# Side-chain swaps in a nanobody against a Streptomyces CPCC protein

The site on this cysteine-rich CPCC domain-containing protein from Streptomyces posed a mixed chemical problem: hydrophobic side chains lay among charged residues and the polar backbone of a glycine-containing loop. A nanobody (VHH) had to meet them all with one surface.

Target sequence: MTFMAVRGSAEDGPYRCPCCGFVTLSERGAFEICNVCFWEDDGQDEHDASDVHGGPNHDLSLRQARQNFESIGACSEYCAQFVRDPLPEEHPDRSERYGTGTLYSWP

Starting nanobody: QLQLVESGGGLVQAGGSLRLSCTASGSMFDAGWFRQGPGKEREFVAYIYWFDDATYYADSVKGRFTISRDNAKNTLYLQMNSLKSEDTAVYYCAALQETEDGWERVWGKGTRVTVSS

Here is the predicted structure of the unmutated complex.
């Protein structure tokens, strides 16, 4: 089964982090780090939120990272020491949605 | 800004080995290697965490590649053994750097590895 990742370019951004929802990403699927929750964006989103893809996020699925953020304010306990409050410009418009990039097959 | 310079790429026959180095202009935090093959997107290869030196590998390279670092030299390494044609890519070093407003991932310019059959 092909691994699918959400991708998006900086020209179409900025993007909401799929974990915390704050507008912290300049691209989707480029391993950029969200400073509010410390999720490292490998392109996971709604379609594969339960999957563990590995890499910089270790054994975290996006779903688990979201639950951690709601509980402790970071995607994991390790990351909690590095996060910060969102900047004013990082607050999303209430009408915006997660996953604004385009699906892309990952080899 | 932190600067990362990769070296050690080149042409190697399948089954061979190469060792990549990434020299940083200052301290690196969590760091790793990524690669981009012809016509492909950039993918994760190997990663090492600063606090506990835990290492992680993409399934495609487990058992063949080893990441390590020398903090005194601000240098990250990737030992690549049993190379396959599928390992042909530009290899990028990346590391987290603390900034005024948080953390950012800094990327090197890459070093090309070509594995011939």
């Amino acid at each position: 089964m092909t691994f699918m990742a959400v991708r998006g370019s900086a020209e179409d951004g900025p993007y909401r982090c799929p974990c915390c929802g704050f507008v912290t990403l300049s691209e989707r699927g480029a391993f950029e780090i969200c400073n509010v929750c410390f999720w490292e964006d490998d392109g996971q989103d709604e379609h594969d939120a339960s999957d563990v893809h590995g890499g910089p996020n270790h054994d975290l699925s996006l779903r688990q990272a979201r639950q951690n953020f709601e509980s402790i304010g970071a995607c994991s306990e390790y990351c909690a020491q590095f996060v910060r409050d969102p900047l004013p410009e990082e607050h999303p418009d209430r009408s915006e949605r997660y996953g604004t990039g385009t699906l892309y097959s990952w080899p | 800004q932190l600067q990362l310079v990769e070296s050690g790429g080149g042409l190697v026959q399948a089954g061979g080995s190469l060792r990549l180095s990434c020299t940083a202009s200052g301290s690196m935090f969590d760091a790793g290697w990524f690669r981009q093959g012809p016509g492909k997107e950039r993918e994760f290869v190997a990663y090492i965490y600063w606090f506990d030196d835990a290492t992680y590998y993409a399934d495609s390279v487990k058992g063949r590649f080893t990441i390590s670092r020398d903090n005194a030299k601000n240098t990250l390494y990737l030992q690549m053994n049993s190379l396959k044609s599928e390992d042909t890519a530009v290899y990028y070093c990346a590391a987290l750097q603390e900034t005024e407003d948080g953390w950012e991932r800094v990327w090197g310019k890459g070093t090309r590895v070509t594995v011939s059959s």

All structures were computational predictions, and outcomes came from scoring their interfaces rather than from experiments. Each mutant was made from, and compared with, the best design so far, called the reference. Numbering was sequential along each chain, not by an antibody scheme, and residues below are the binder's unless assigned to the target.

## 1. L96I

The L96I mutant ranked about level with the starting design, which remained the reference. Isoleucine lay against target I33 and F38 as leucine had, suggesting that the branching of the side chain mattered little.

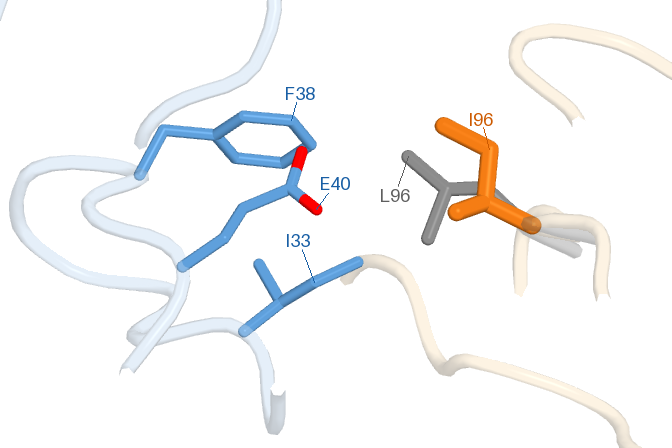
L96I beside target I33, F38 and E40, with the old side chain gray, the new one orange and target residues blue. Throughout, dashed lines are the polar contacts of just the one model drawn; the text goes by what most predictions agree on, which may be fewer bonds.

## 2. F51L

With F51L the modelled interface improved, and the mutant became the reference. Phenylalanine had rested only on target Y78, whereas leucine also reached Q81 and F82 in the same helical region. The smaller, branched side chain probably fitted that surface better.

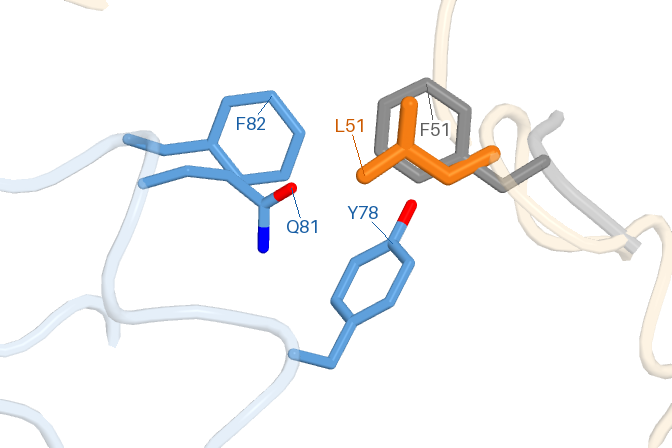
F51L beside target Y78, Q81 and F82.

## 3. R105A

R105A ranked far lower and was discarded. Arginine had formed a salt bridge with target E40 and a hydrogen bond to the backbone of target F31. Alanine could supply neither and made no lasting contact, which likely explained the drop.

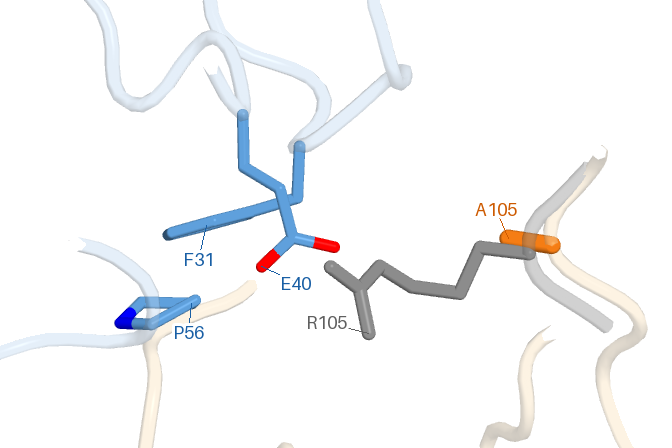
R105A with target F31, E40 and P56.

## 4. D52P and G102R

Combining D52P with G102R made the modelled interface deteriorate sharply, so neither was kept. Position 52 lost a faint contact with target Y78, while position 102 still only grazed target N35. Nearby, L51 left target Y78 and F82, and D101 lost its backbone hydrogen bond to target R84. Adding proline or removing glycine may have distorted a loop, but the effects could not be separated.

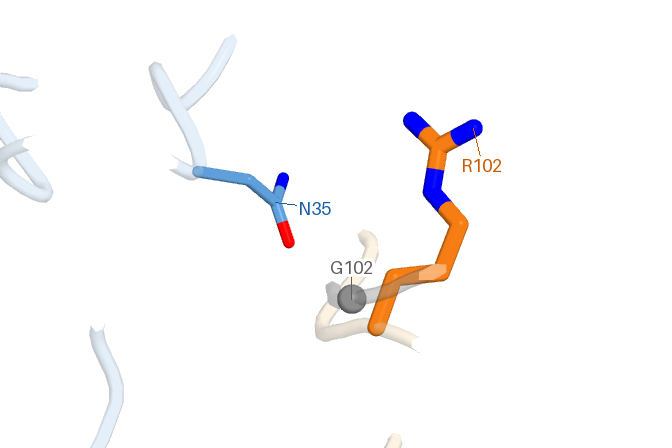
G102R near target N35.

## 5. L96R

L96R ranked higher and was carried forward. Arginine preserved leucine's packing against target strand residues I33 and F38, adding a salt bridge to target E40 and a hydrogen bond to the backbone of target P56. Its hydrocarbon stem and charged tip apparently suited this boundary between nonpolar and acidic surface.

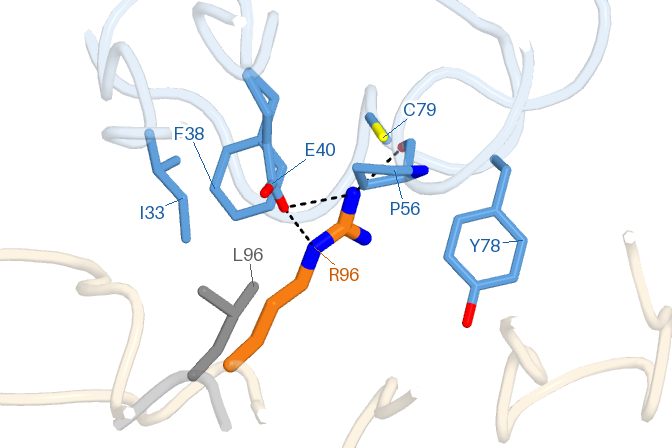
L96R among target I33, F38, E40 and P56.

## 6. R105A

Repeated with R96 present, R105A ranked worse and was dropped. The salt bridge from position 105 to target E40 disappeared, and alanine merely brushed target F31, I33 and E40. The penalty was milder than before, perhaps because R96 also paired with that glutamate.

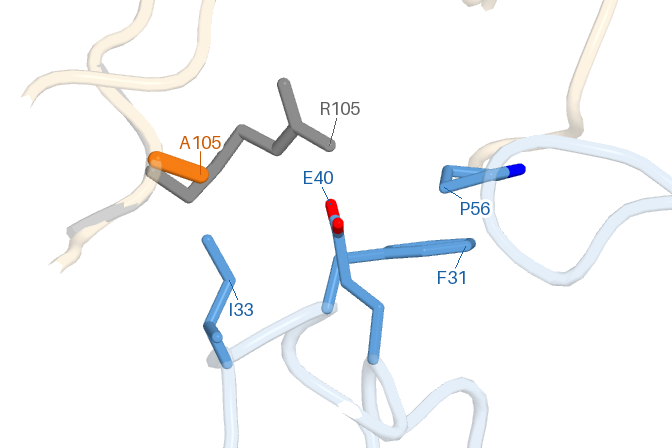
R105A near target F31, I33 and E40.

## 7. Y56Q and R96Y

The mutant carrying Y56Q and R96Y ranked far worse, leaving the reference unchanged. Q56 hydrogen-bonded to target H58 but lacked tyrosine's contact with target D59. Y96 still covered target I33 and F38, yet offered target E40 a hydrogen bond in place of a salt bridge. The lost charge was a plausible cause, though neither swap was tested alone.

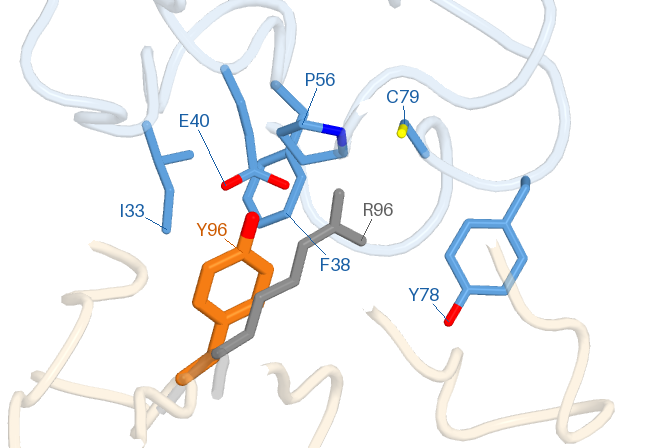
R96Y with target I33, F38, E40 and P56.

## 8. D30L and Y56R

Together, D30L and Y56R ranked much lower and were set aside. Leucine gave up aspartate's hydrogen bond and packing with target Y78. R56 stayed on target H58, now with a hydrogen bond, and traded target D59 for G54, while Y49 lost its bond to the backbone of target P56. Either swap could have been responsible.

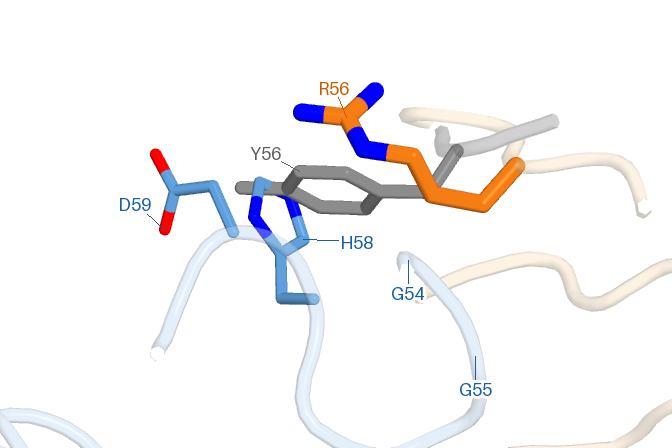
Y56R beside target G54, G55, H58 and D59.

## 9. R96I

The modelled interface deteriorated greatly with R96I, and arginine stayed. Isoleucine retained the packing against target I33 and F38 but lost the polar links to target E40 and P56. This single swap pointed to the charged tip as arginine's advantage.

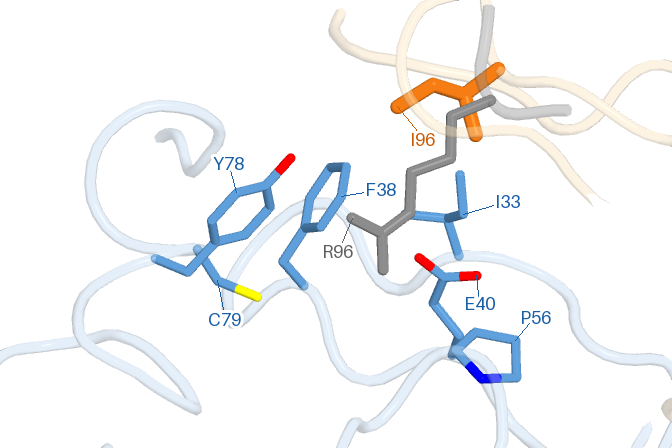
R96I among target I33, F38, E40 and P56.

## 10. R96P and W103S

Pairing R96P with W103S gave a mutant that ranked far lower and was rejected. It could not be placed reliably on the target, so its contacts were unknown. In the reference, both residues had covered target I33 and F38, and W103 had also reached target F82. Removing both large side chains may have emptied the core of the interface.

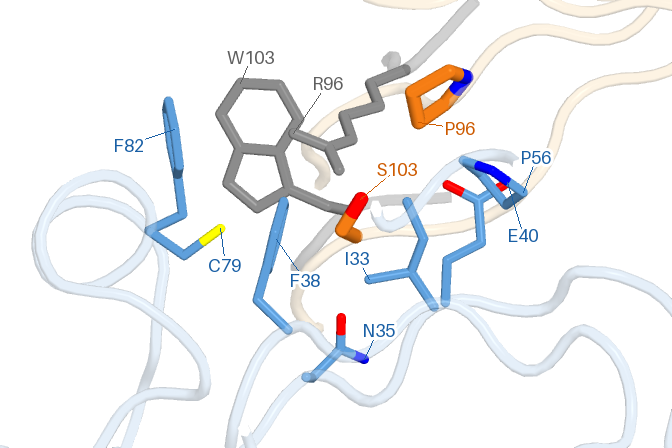
W103S and R96P with target I33, N35, F38, E40 and F82.

## 11. F29D

F29D ranked much worse and was not retained. Phenylalanine had leaned on target F82, whereas aspartate found no stable partner, and neighbouring D30 lost its hold on target Y78. A second negative charge probably sat poorly beside D30 and this aromatic surface.

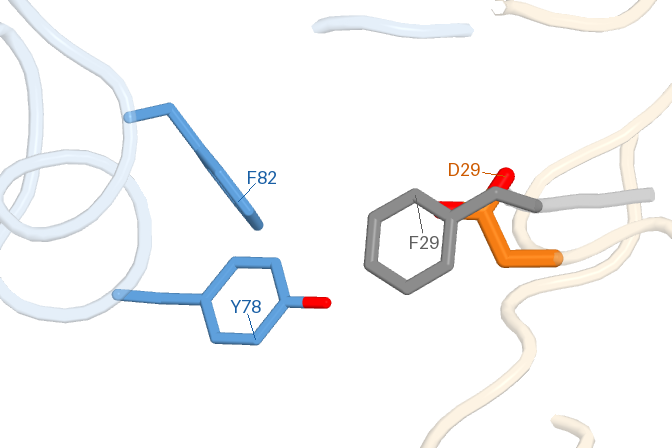
F29D near target Y78 and F82.

## 12. Y49T

Y49T ranked below the reference, which stood. Tyrosine had packed against target P56, H58 and Y78 and hydrogen-bonded to the target backbone at G55, P56 and H58. Threonine kept only the contact with target Y78, apparently being too short to span helix and loop.

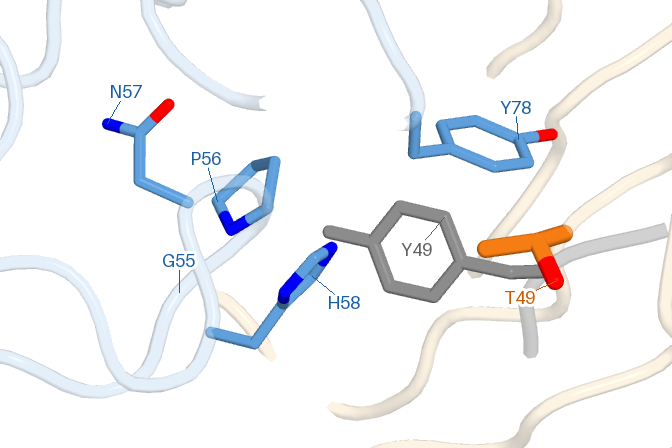
Y49T beside target G55, P56, H58 and Y78.

## 13. L51F

The reversal L51F ranked lower, so leucine remained. Phenylalanine still met target Y78 but lost the backbone hydrogen bond to it and the contact with target F82. This agreed with the earlier inference that leucine fitted the helix better.

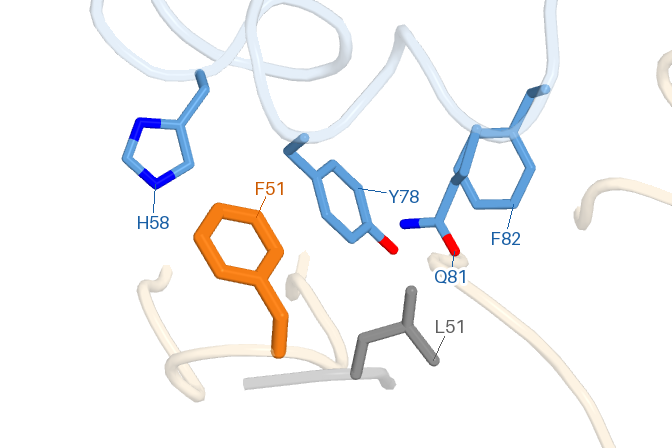
L51F with target H58, Y78, Q81 and F82.

## 14. R105G

With R105G the modelled interface deteriorated severely, and the swap was discarded. The salt bridge to target E40 gave way to a glancing contact with target I33. Glycine cost more than alanine had, possibly because it loosened the backbone as well as removing the charge.

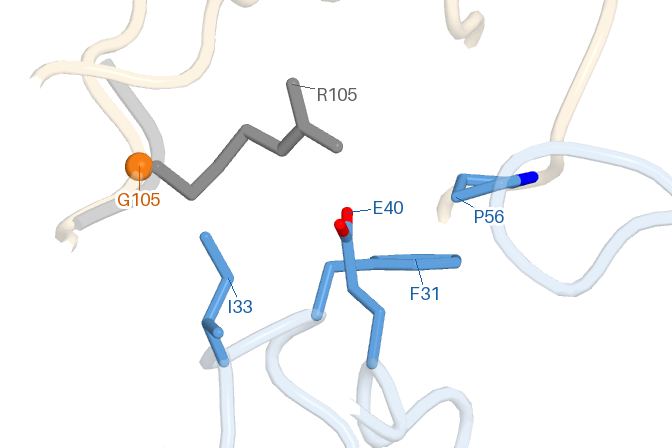
R105G near target F31, I33 and E40.

## 15. W103P

W103P ranked far worse and was dropped. Proline still touched target F38 and F82 but lost tryptophan's packing on target I33 and its backbone hydrogen bond to target N35. The nanobody also shifted, with F29 and D30 losing their contacts on the target helix. Proline's small ring and constrained backbone, which lacks an amide hydrogen, may both have contributed.

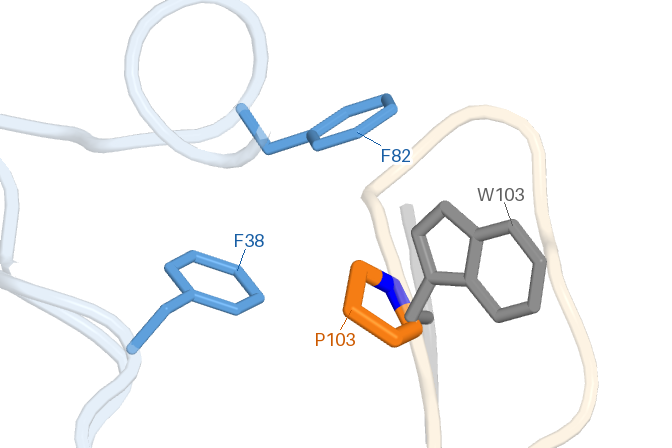
W103P beside target F38 and F82, with the old binder laid onto the new pose.

## 16. L51H

The L51H mutant ranked worse and did not replace the reference. Like phenylalanine, histidine rested on target Y78 without leucine's backbone hydrogen bond or its reach to target F82. Flat rings, polar or not, seemed less suited to this position.

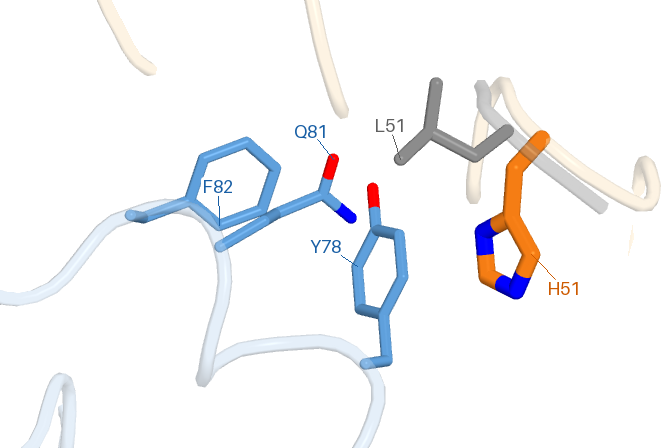
L51H beside target Y78, Q81 and F82.

## 17. Y49F and T99I

The modelled interface improved when Y49F and T99I were introduced together, and both entered the reference. F49 kept the packing on target P56, H58 and Y78 without tyrosine's hydrogen bonds, suggesting, alongside Y49T, that the ring mattered more than the hydroxyl. Position 99 had no persistent target contact before or after. Elsewhere, E41 reached target F3, R105 met target I33 and D101 regained its backbone bond to target R84. These contacts did not reveal which swap produced the gain.

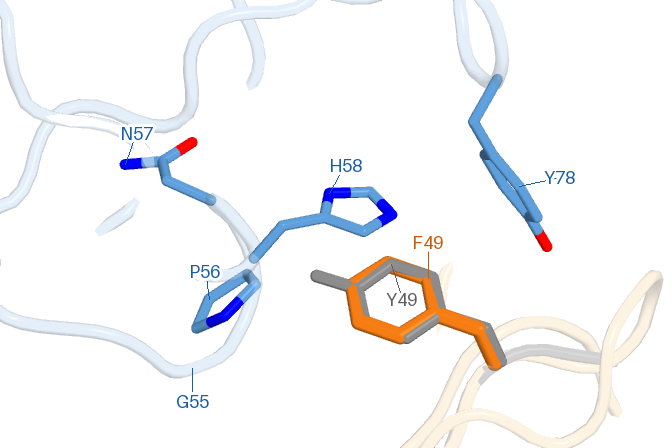
Y49F with target G55, P56, H58 and Y78.

## 18. L51F

On this new reference, L51F again ranked lower and was rejected. Phenylalanine added a contact with target H58 but lost target F82, and the backbone hydrogen bonds from positions 50 and 51 to target Y78 disappeared. The added contact apparently could not offset a poorer fit along the helix.

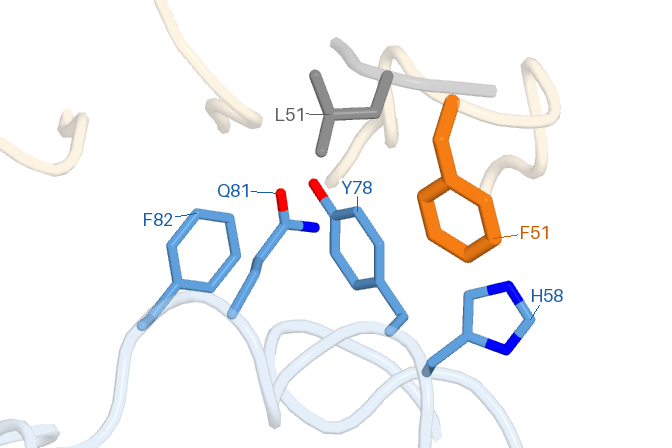
L51F among target H58, Y78, Q81 and F82.

## What the predictions favored

The best design was mutant 17, which carried Y49F, F51L, L96R and T99I. It ranked far higher than the start, and its interface was predicted with confidence.

Final nanobody: QLQLVESGGGLVQAGGSLRLSCTASGSMFDAGWFRQGPGKEREFVAYIFWLDDATYYADSVKGRFTISRDNAKNTLYLQMNSLKSEDTAVYYCAARQEIEDGWERVWGKGTRVTVSS

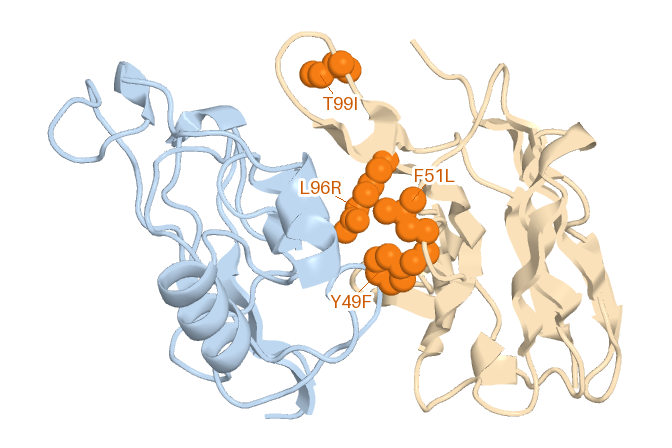
The final complex, with the target pale blue, the binder pale orange and side chains that differ from the start as orange spheres.

Over the target's strands, the predictions favored arginine at binder positions 96 and 105, combining nonpolar packing with salt bridges to target E40. They also favored tryptophan at 103, spanning target I33, F38 and F82.

Along the target helix, leucine was preferred at 51 and phenylalanine at 29. Position 49 was best served by an aromatic ring linking that helix to the target loop at P56 and H58, with no need for a hydroxyl. Support for D30, D52, Y56, I99 and G102 was less direct, because those positions changed only in pairs.

The changes the predictions disfavored were loss of positive charge at 96 or 105, proline at 103, phenylalanine or histidine at 51, aspartate at 29 and a short side chain such as threonine at 49.